The target was a toxin-antitoxin system protein from Candidatus Yanofskybacteria.

Target sequence: MNKDFNKWHDKKANLHDRGSRVFFHEREVWWCSLGLNIGFEQDGKGFNFARPVLVFKKFNNETFWAIPLTTKVKTGKYWFPVNLEDGVKRTAVLSQLRLADAKRLYQKIGVLDEGQYQKLTEAFIKLCRVK

Starting minibinder: NPEIKKWSVTLKKKDKNGKIVDVPIKATVKNGEEITFELPKEHVRNGILGPKDVMDAGKKMAKEFGLDEKFAVRKGLIALEYTQDEVDEEEEQQ

Backbone model:
């Protein structure tokens, strides 16, 4: 098994024990400690077990729905292109949405403009519809 | 002629077995505005090189070259993001 789940377990415990959360808002994009997960579920990699995510829906100062981003070009109904003001083209992976606590957030990358956010939201709603 | 400045640092980090390994971070600055970082894929893959290391390297390079610190740090983190995705794609290939 190539995933070091024990190391992630220790990091996860430390995240849980944090006394505070960063202040965050909808449409913001952050490095988020997603950790190591099962199978094809989206992992966070590297030192913080992290990956950029979009704060898709904020429920309170603690929790939100995270949509992971990738710099790889993907097309199809599960993927939506996003552009921040940093010149990096990213793809939102709509199928990998998950609930997250803001204790997982540690570095803000930028903000998705409202026009793109509205179109992404429409794409997500379309994905949820039964054919 | 474009002005090209090259910068590098080699970090000493412990791997999962406690062995000290060299972790090279390189950057190229073109015309004082284009910053490109080169990060070692193996150490991005194995988690030895993390965001804090890249941020610290960006700060150090910016200080040495008289560049904007936030801009250099941002370019370093972008390189980490690309490198992480490149490593992930290689592991998913059949």
């Amino acid at each position: 098994m190539n995933k070091d789940f024990n190391k992630w377990h220790d990091k996860k415990a430390n995240l849980h024990d944090r006394g505070s959360r960063v202040f965050f808002h909808e449409r913001e994009v952050w490095w988020c400690s997603l950790g190591l997960n099962i199978g094809f579920e989206q992992d966070g990699k590297g030192f913080n077990f992290a990956r950029p995510v979009l704060v898709f829906k904020k429920f309170n100062n603690e929790t939100f729905w995270a949509i992971p981003l990738t710099t790889k070009v993907k097309t199809g109904k599960y993927w939506f292109p996003v552009n921040l003001e940093d010149g990096v083209k990213r793809t939102a992976v709509l199928s990998q949405l998950r609930l997250a606590d803001a204790k997982r957030l540690y570095q803000k990358i930028g903000v998705l403009d409202e026009g793109q956010y509205q179109k992404l939201t429409e794409a997500f709603i379309k994905l949820c519809r039964v054919k | 002629n474009p002005e090209i400045k090259k910068w590098s640092v080699t970090l000493k980090k412990k791997d999962k077995n406690g062995k000290i390994v060299d972790v090279p971070i390189k950057a190229t600055v073109k015309n004082g505005e284009e910053i490109t970082f080169e990060l070692p894929k193996e150490h991005v893959r194995n988690g030895i090189l993390g965001p804090k290391d890249v941020m610290d390297a960006g700060k150090k390079m910016a200080k040495e070259f008289g560049l904007d610190e936030k801009f250099a740090v941002r370019k370093g983190l972008i390189a980490l993001e690309y490198t992480q995705d490149e490593v992930d794609e290689e592991e998913e290939q059949q």

All structures and effects on binding described here were computed, not measured in experiments.

## Candidate 1: E89L

Glu89, on the binder's third helix, lay against the target's Lys72. Replacing it with leucine made predicted affinity much lower than that of the starting design, which remained the incumbent. No reliable binding mode emerged. An acid probably suited this positively charged neighbour better than a hydrocarbon did.

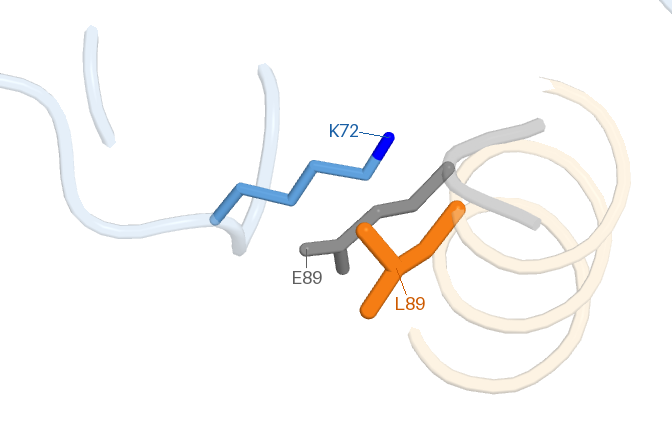
E89L beside target Lys72, with the old side chain gray, the new one orange and target residues blue. These views use one predicted model apiece and draw its polar contacts as dashes; the text goes by what most predictions agree on, which may be fewer bonds.

## Candidate 2: Y82H

On the same helix, Tyr82 rested on the target's Thr71 and Val88. The histidine variant underperformed badly in silico and could not be placed with confidence. A smaller, more polar ring may have covered these side chains poorly.

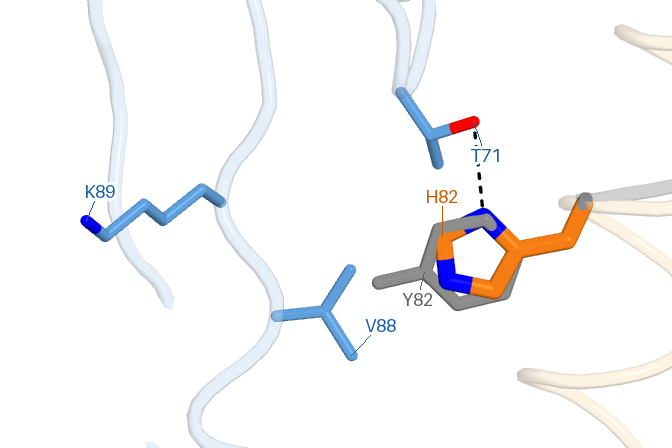
Y82H near target Thr71, Val88 and Lys89.

## Candidate 3: L77Q

Leu77, also on the third helix, only grazed the target's Trp31 and Gln107. Glutamine there was expected to reduce affinity, and the binding mode became uncertain. So faint a contact hardly explains the loss; leucine may have supported the binder's own fold.

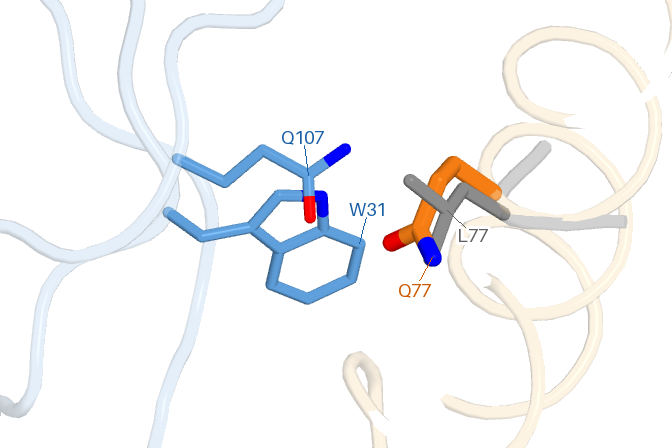
L77Q near target Trp31 and Gln107.

## Candidate 4: P51N/E81R

The binder's Pro51, in its second helix, touched target Tyr106. Its Glu81, in the third, nestled among target Trp31, Pro52, Thr71 and Arg90, forming a salt bridge with the arginine. Predicted affinity was far lower for the double swap, which yielded no dependable complex. Repulsion from target Arg90 was plausible, but the two swaps were not separated.

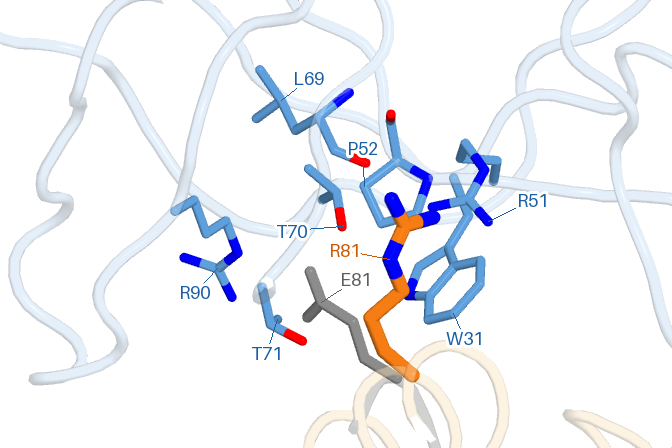
E81R, laid onto the earlier design's pose, near target Trp31, Arg51, Pro52, Thr71 and Arg90.

## Candidate 5: G50P/D85S

Gly50, in a binder loop, brushed target Phe47. Asp85, on the third helix, formed a salt bridge with target Arg51, hydrogen-bonded to Thr70 and Thr71, and touched Lys72. Together the swaps were expected to reduce affinity sharply, and no convincing placement was found. Serine could not supply the charge and proline may have strained the loop; either could have been responsible.

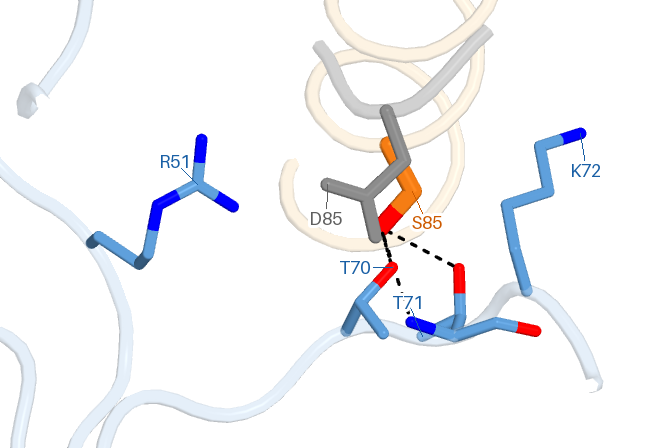
D85S among target Arg51, Thr70, Thr71 and Lys72.

## Candidate 6: G47Y/Y82F

The binder's loop residue Gly47 scarcely reached target Gly46 and Phe47, while its Tyr82 lay on target Thr71 and Val88. This candidate outperformed the starting design by a wide margin in silico and became the incumbent.

Tyr47 packed against the target's Asp4, Lys7, Leu36, Gly46 and Phe49, and its backbone hydrogen-bonded to Lys7. Binder Val44 and Leu49 gained backbone-to-backbone hydrogen bonds with target Gly46 and Phe47, respectively, and binder Pro51 reached target Trp31. Phe82 kept the old ring's partners. Filling the space beside the loop was a likely benefit, though this comparison could not divide the credit.

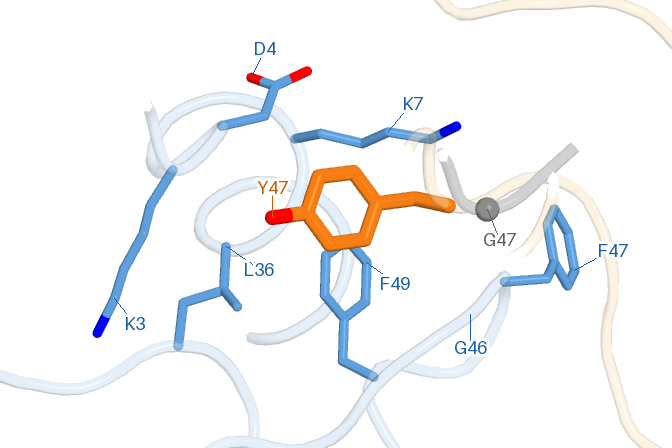
G47Y among target Asp4, Lys7, Leu36, Gly46, Phe47 and Phe49.

## Candidate 7: P51M

In the incumbent, Pro51 contacted the target's Trp31 and Asn48. Methionine was expected to enhance affinity greatly, and the swap was carried forward.

Met51 kept both partners, extended to target Tyr106 and Gln107, and hydrogen-bonded through its backbone to Asn48. A flexible side chain and a backbone NH, which proline lacks, probably outweighed the contacts lost between binder Met55 and target Gln107 and between binder Ile78 and target Asp86.

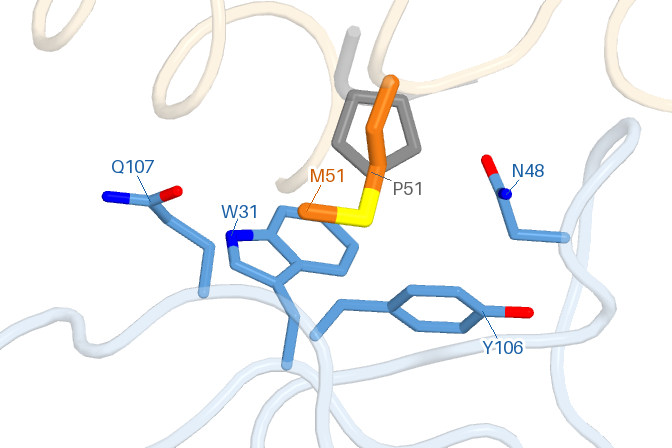
P51M beside target Trp31, Asn48, Tyr106 and Gln107.

## Candidate 8: Y47W

The binder's Tyr47 now touched target Asp4, Leu36, Gly46 and Phe49, with its backbone bonded to Lys7. With tryptophan, predicted affinity was lower. The larger ring retained Leu36, Gly46 and Phe49 but lost Asp4 and the Lys7 bond, suggesting that shape mattered more than bulk.

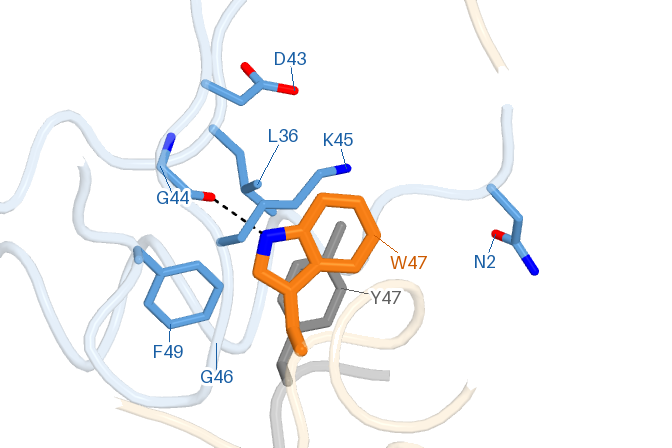
Y47W near target Leu36, Lys45, Gly46 and Phe49.

## Candidate 9: L49I/L80A

Binder Leu49 paired its loop backbone with that of target Phe47, and Leu80, on the third helix, leaned on target Trp31. The pair of swaps underperformed severely in silico.

The binder shifted, and Ile49 lost the backbone bond, although Ala80 still reached Trp31. Binder Val44, Tyr47 and Met51 also lost their respective links to target Gly46, Asp4 and Gln107. Either branching close to the loop's backbone or thinner helix packing could have unsettled the fit.

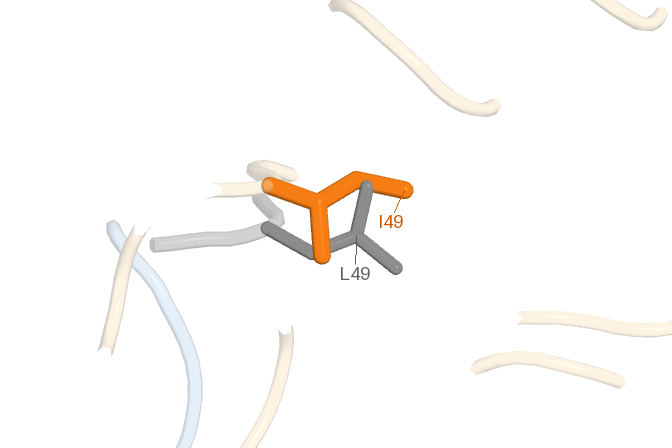
L49I, with no target residue close enough to be drawn.

## Candidate 10: Y47T/Q84D

These swaps replaced the binder's Tyr47, seated by target Asp4, Leu36, Gly46 and Phe49, and its third-helix Gln84, which touched target Trp31 and Lys45 and hydrogen-bonded to the Ala50 backbone. Predicted affinity fell steeply.

In a shifted complex, Thr47 added a hydrogen bond to target Lys7 but missed Asp4 and Leu36, while Asp84 kept only Lys45. Both replacements seemed too short, and their separate costs were unknown.

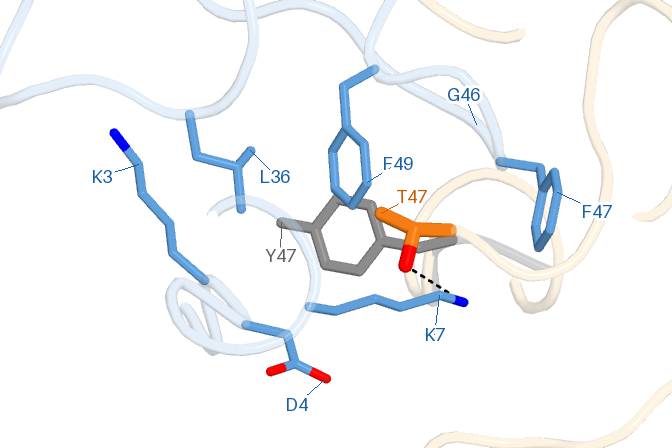
Y47T among target Asp4, Lys7, Leu36, Gly46 and Phe49.

## Candidate 11: E81I

The binder's Glu81 combined packing on target Trp31, Pro52 and Thr71 with its salt bridge to Arg90. Isoleucine was expected to reduce affinity substantially.

It preserved the first three contacts but lost Arg90, pointing to a need for the negative charge. The loop's contacts changed too: binder Tyr47 traded target Asp4 and Gly46 for Lys45, and binder Val44 lost its backbone bond.

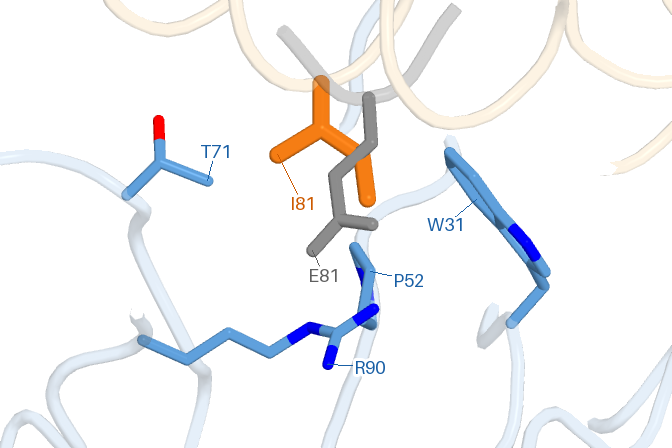
E81I among target Trp31, Pro52, Thr71 and Arg90.

## Candidate 12: Y47G

This swap removed the binder ring that lay on target Asp4, Leu36, Gly46 and Phe49, restoring the original glycine. The candidate underperformed the incumbent in silico.

Gly47 made only a backbone bond to target Phe47, and binder Val44 lost its bond to target Gly46. Tested alone, the reversion showed that tyrosine contributed in its own right, probably by both packing and steadying the loop.

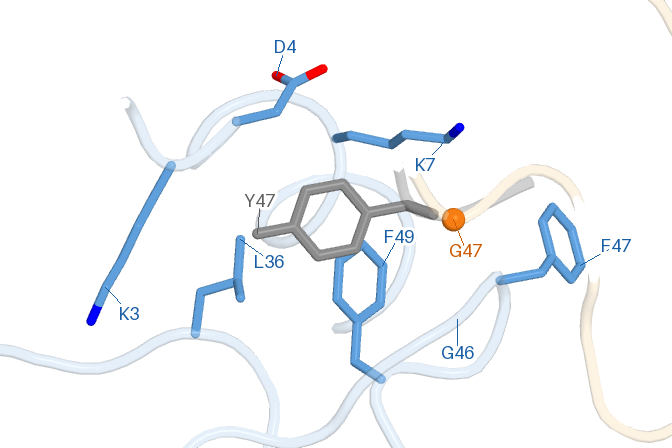
Y47G near target Asp4, Lys7, Leu36, Gly46, Phe47 and Phe49.

## Candidate 13: L49Q/E81V

Here the binder's Leu49, backbone-bonded to target Phe47, changed along with Glu81, the partner of target Arg90. Predicted affinity was much lower, and the binder's position was unresolved. Valine, like isoleucine, could not form the salt bridge, but glutamine may have added to the damage.

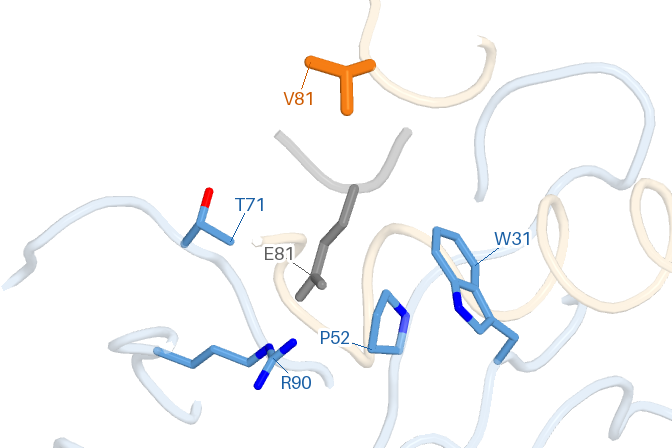
E81V, laid onto the earlier design's pose, near target Trp31, Pro52, Thr71 and Arg90.

## Candidate 14: M51F

The binder's Met51 spanned target Trp31, Asn48, Tyr106 and Gln107. Phenylalanine lowered the predicted affinity. It held on to Tyr106 and Asn48, including the backbone bond, but lost Trp31 and Gln107. A rigid ring apparently followed this surface less well than a flexible chain.

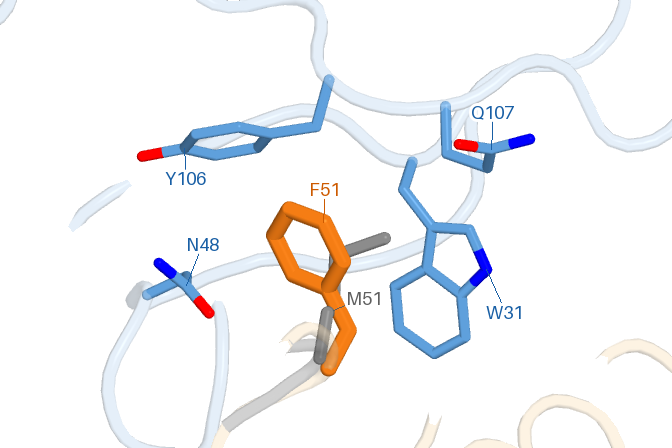
M51F beside target Trp31, Asn48, Tyr106 and Gln107.

## Candidate 15: F82Y/E89K

Binder Phe82 covered target Thr71 and Val88, while binder Glu89 touched target Lys72 and now formed a salt bridge with Lys74. The two swaps were expected to reduce affinity.

Tyr82 kept the same partners, but the binder's new Lys89 lost the bridge and only skimmed Lys72, which paired with binder Glu92. Charge reversal beside two lysines was the likelier cause, though a cost from the hydroxyl could not be excluded.

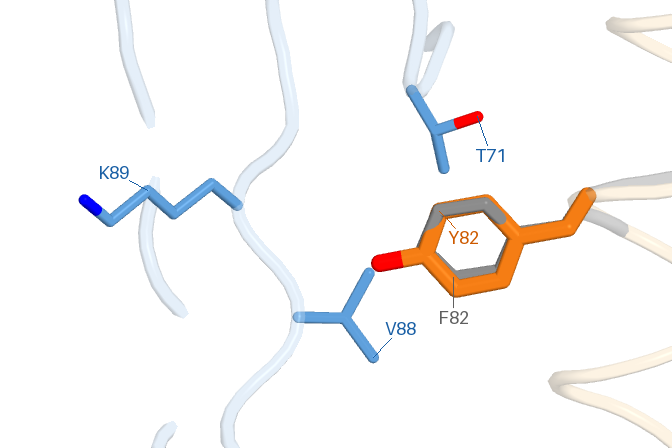
F82Y near target Thr71, Val88 and Lys89.

## Candidate 16: L77A

The binder's Leu77 still made only glancing contact with target Trp31 and Gln107. Alanine underperformed heavily in silico, leaving no trustworthy binding mode. As with glutamine, the contacts offered little explanation, and a structural role for a bulky hydrophobic residue seemed plausible.

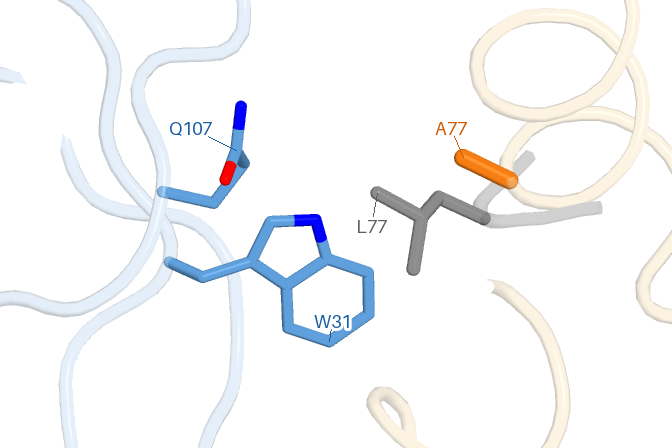
L77A, laid onto the earlier design's pose, near target Trp31 and Gln107.

## Candidate 17: E81K

Lysine reversed the charge of binder Glu81, which sat by target Trp31, Pro52 and Thr71 and paired with Arg90. Predicted affinity was far lower, and no credible complex resulted. The likely cause was the lost salt bridge, compounded by repulsion from the arginine.

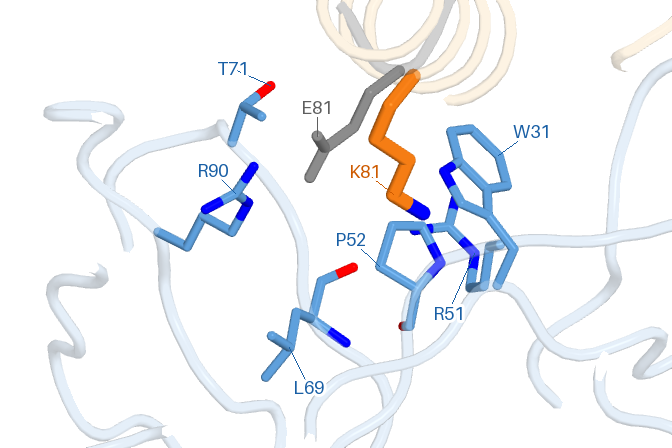
E81K, laid onto the earlier design's pose, near target Trp31, Arg51, Pro52, Thr71 and Arg90.

## What the predictions favored

The best design was candidate 7, carrying G47Y/P51M/Y82F. Its interface was modelled with confidence, and its predicted affinity was far higher than that of the start.

Final sequence: NPEIKKWSVTLKKKDKNGKIVDVPIKATVKNGEEITFELPKEHVRNYILGMKDVMDAGKKMAKEFGLDEKFAVRKGLIALEFTQDEVDEEEEQQ

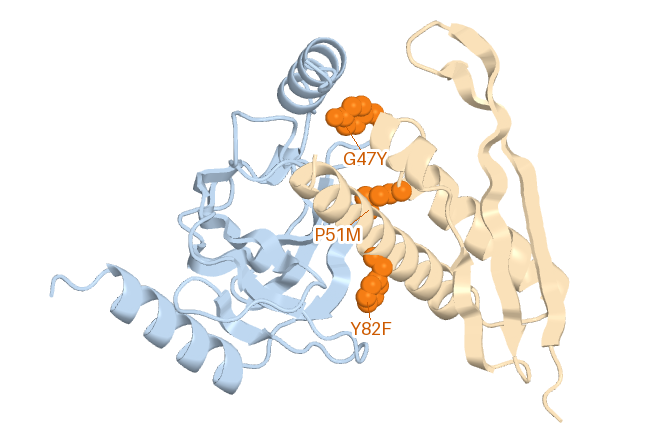
The final complex, with the target pale blue, the binder pale orange and side chains that differ from the start as orange spheres.

The predictions favored an acidic face on the binder's third helix, with Glu81 against target Arg90, Asp85 and Asp88 against Arg51, Glu89 near Lys72 and Lys74, and Glu91 against Lys45. The evidence was firmest at position 81; Asp85 changed only in a pair, and Asp88 and Glu91 went untested.

Around these charges, the binder did best with tyrosine at 47 on target Leu36 and Phe49, flexible methionine at 51 across target Trp31 and Tyr106, and leucine at 77. Position 82 accepted phenylalanine or tyrosine over target Thr71 and Val88. The favored arrangement also kept binder Val44 and Leu49 backbone-bonded to target Gly46 and Phe47, with binder Leu80 and Gln84 on target Trp31.

The predictions argued against hydrophobic or basic replacements for the binder's acids, glycine or tryptophan at 47, proline or phenylalanine at 51, histidine at 82, and small or polar residues at 77.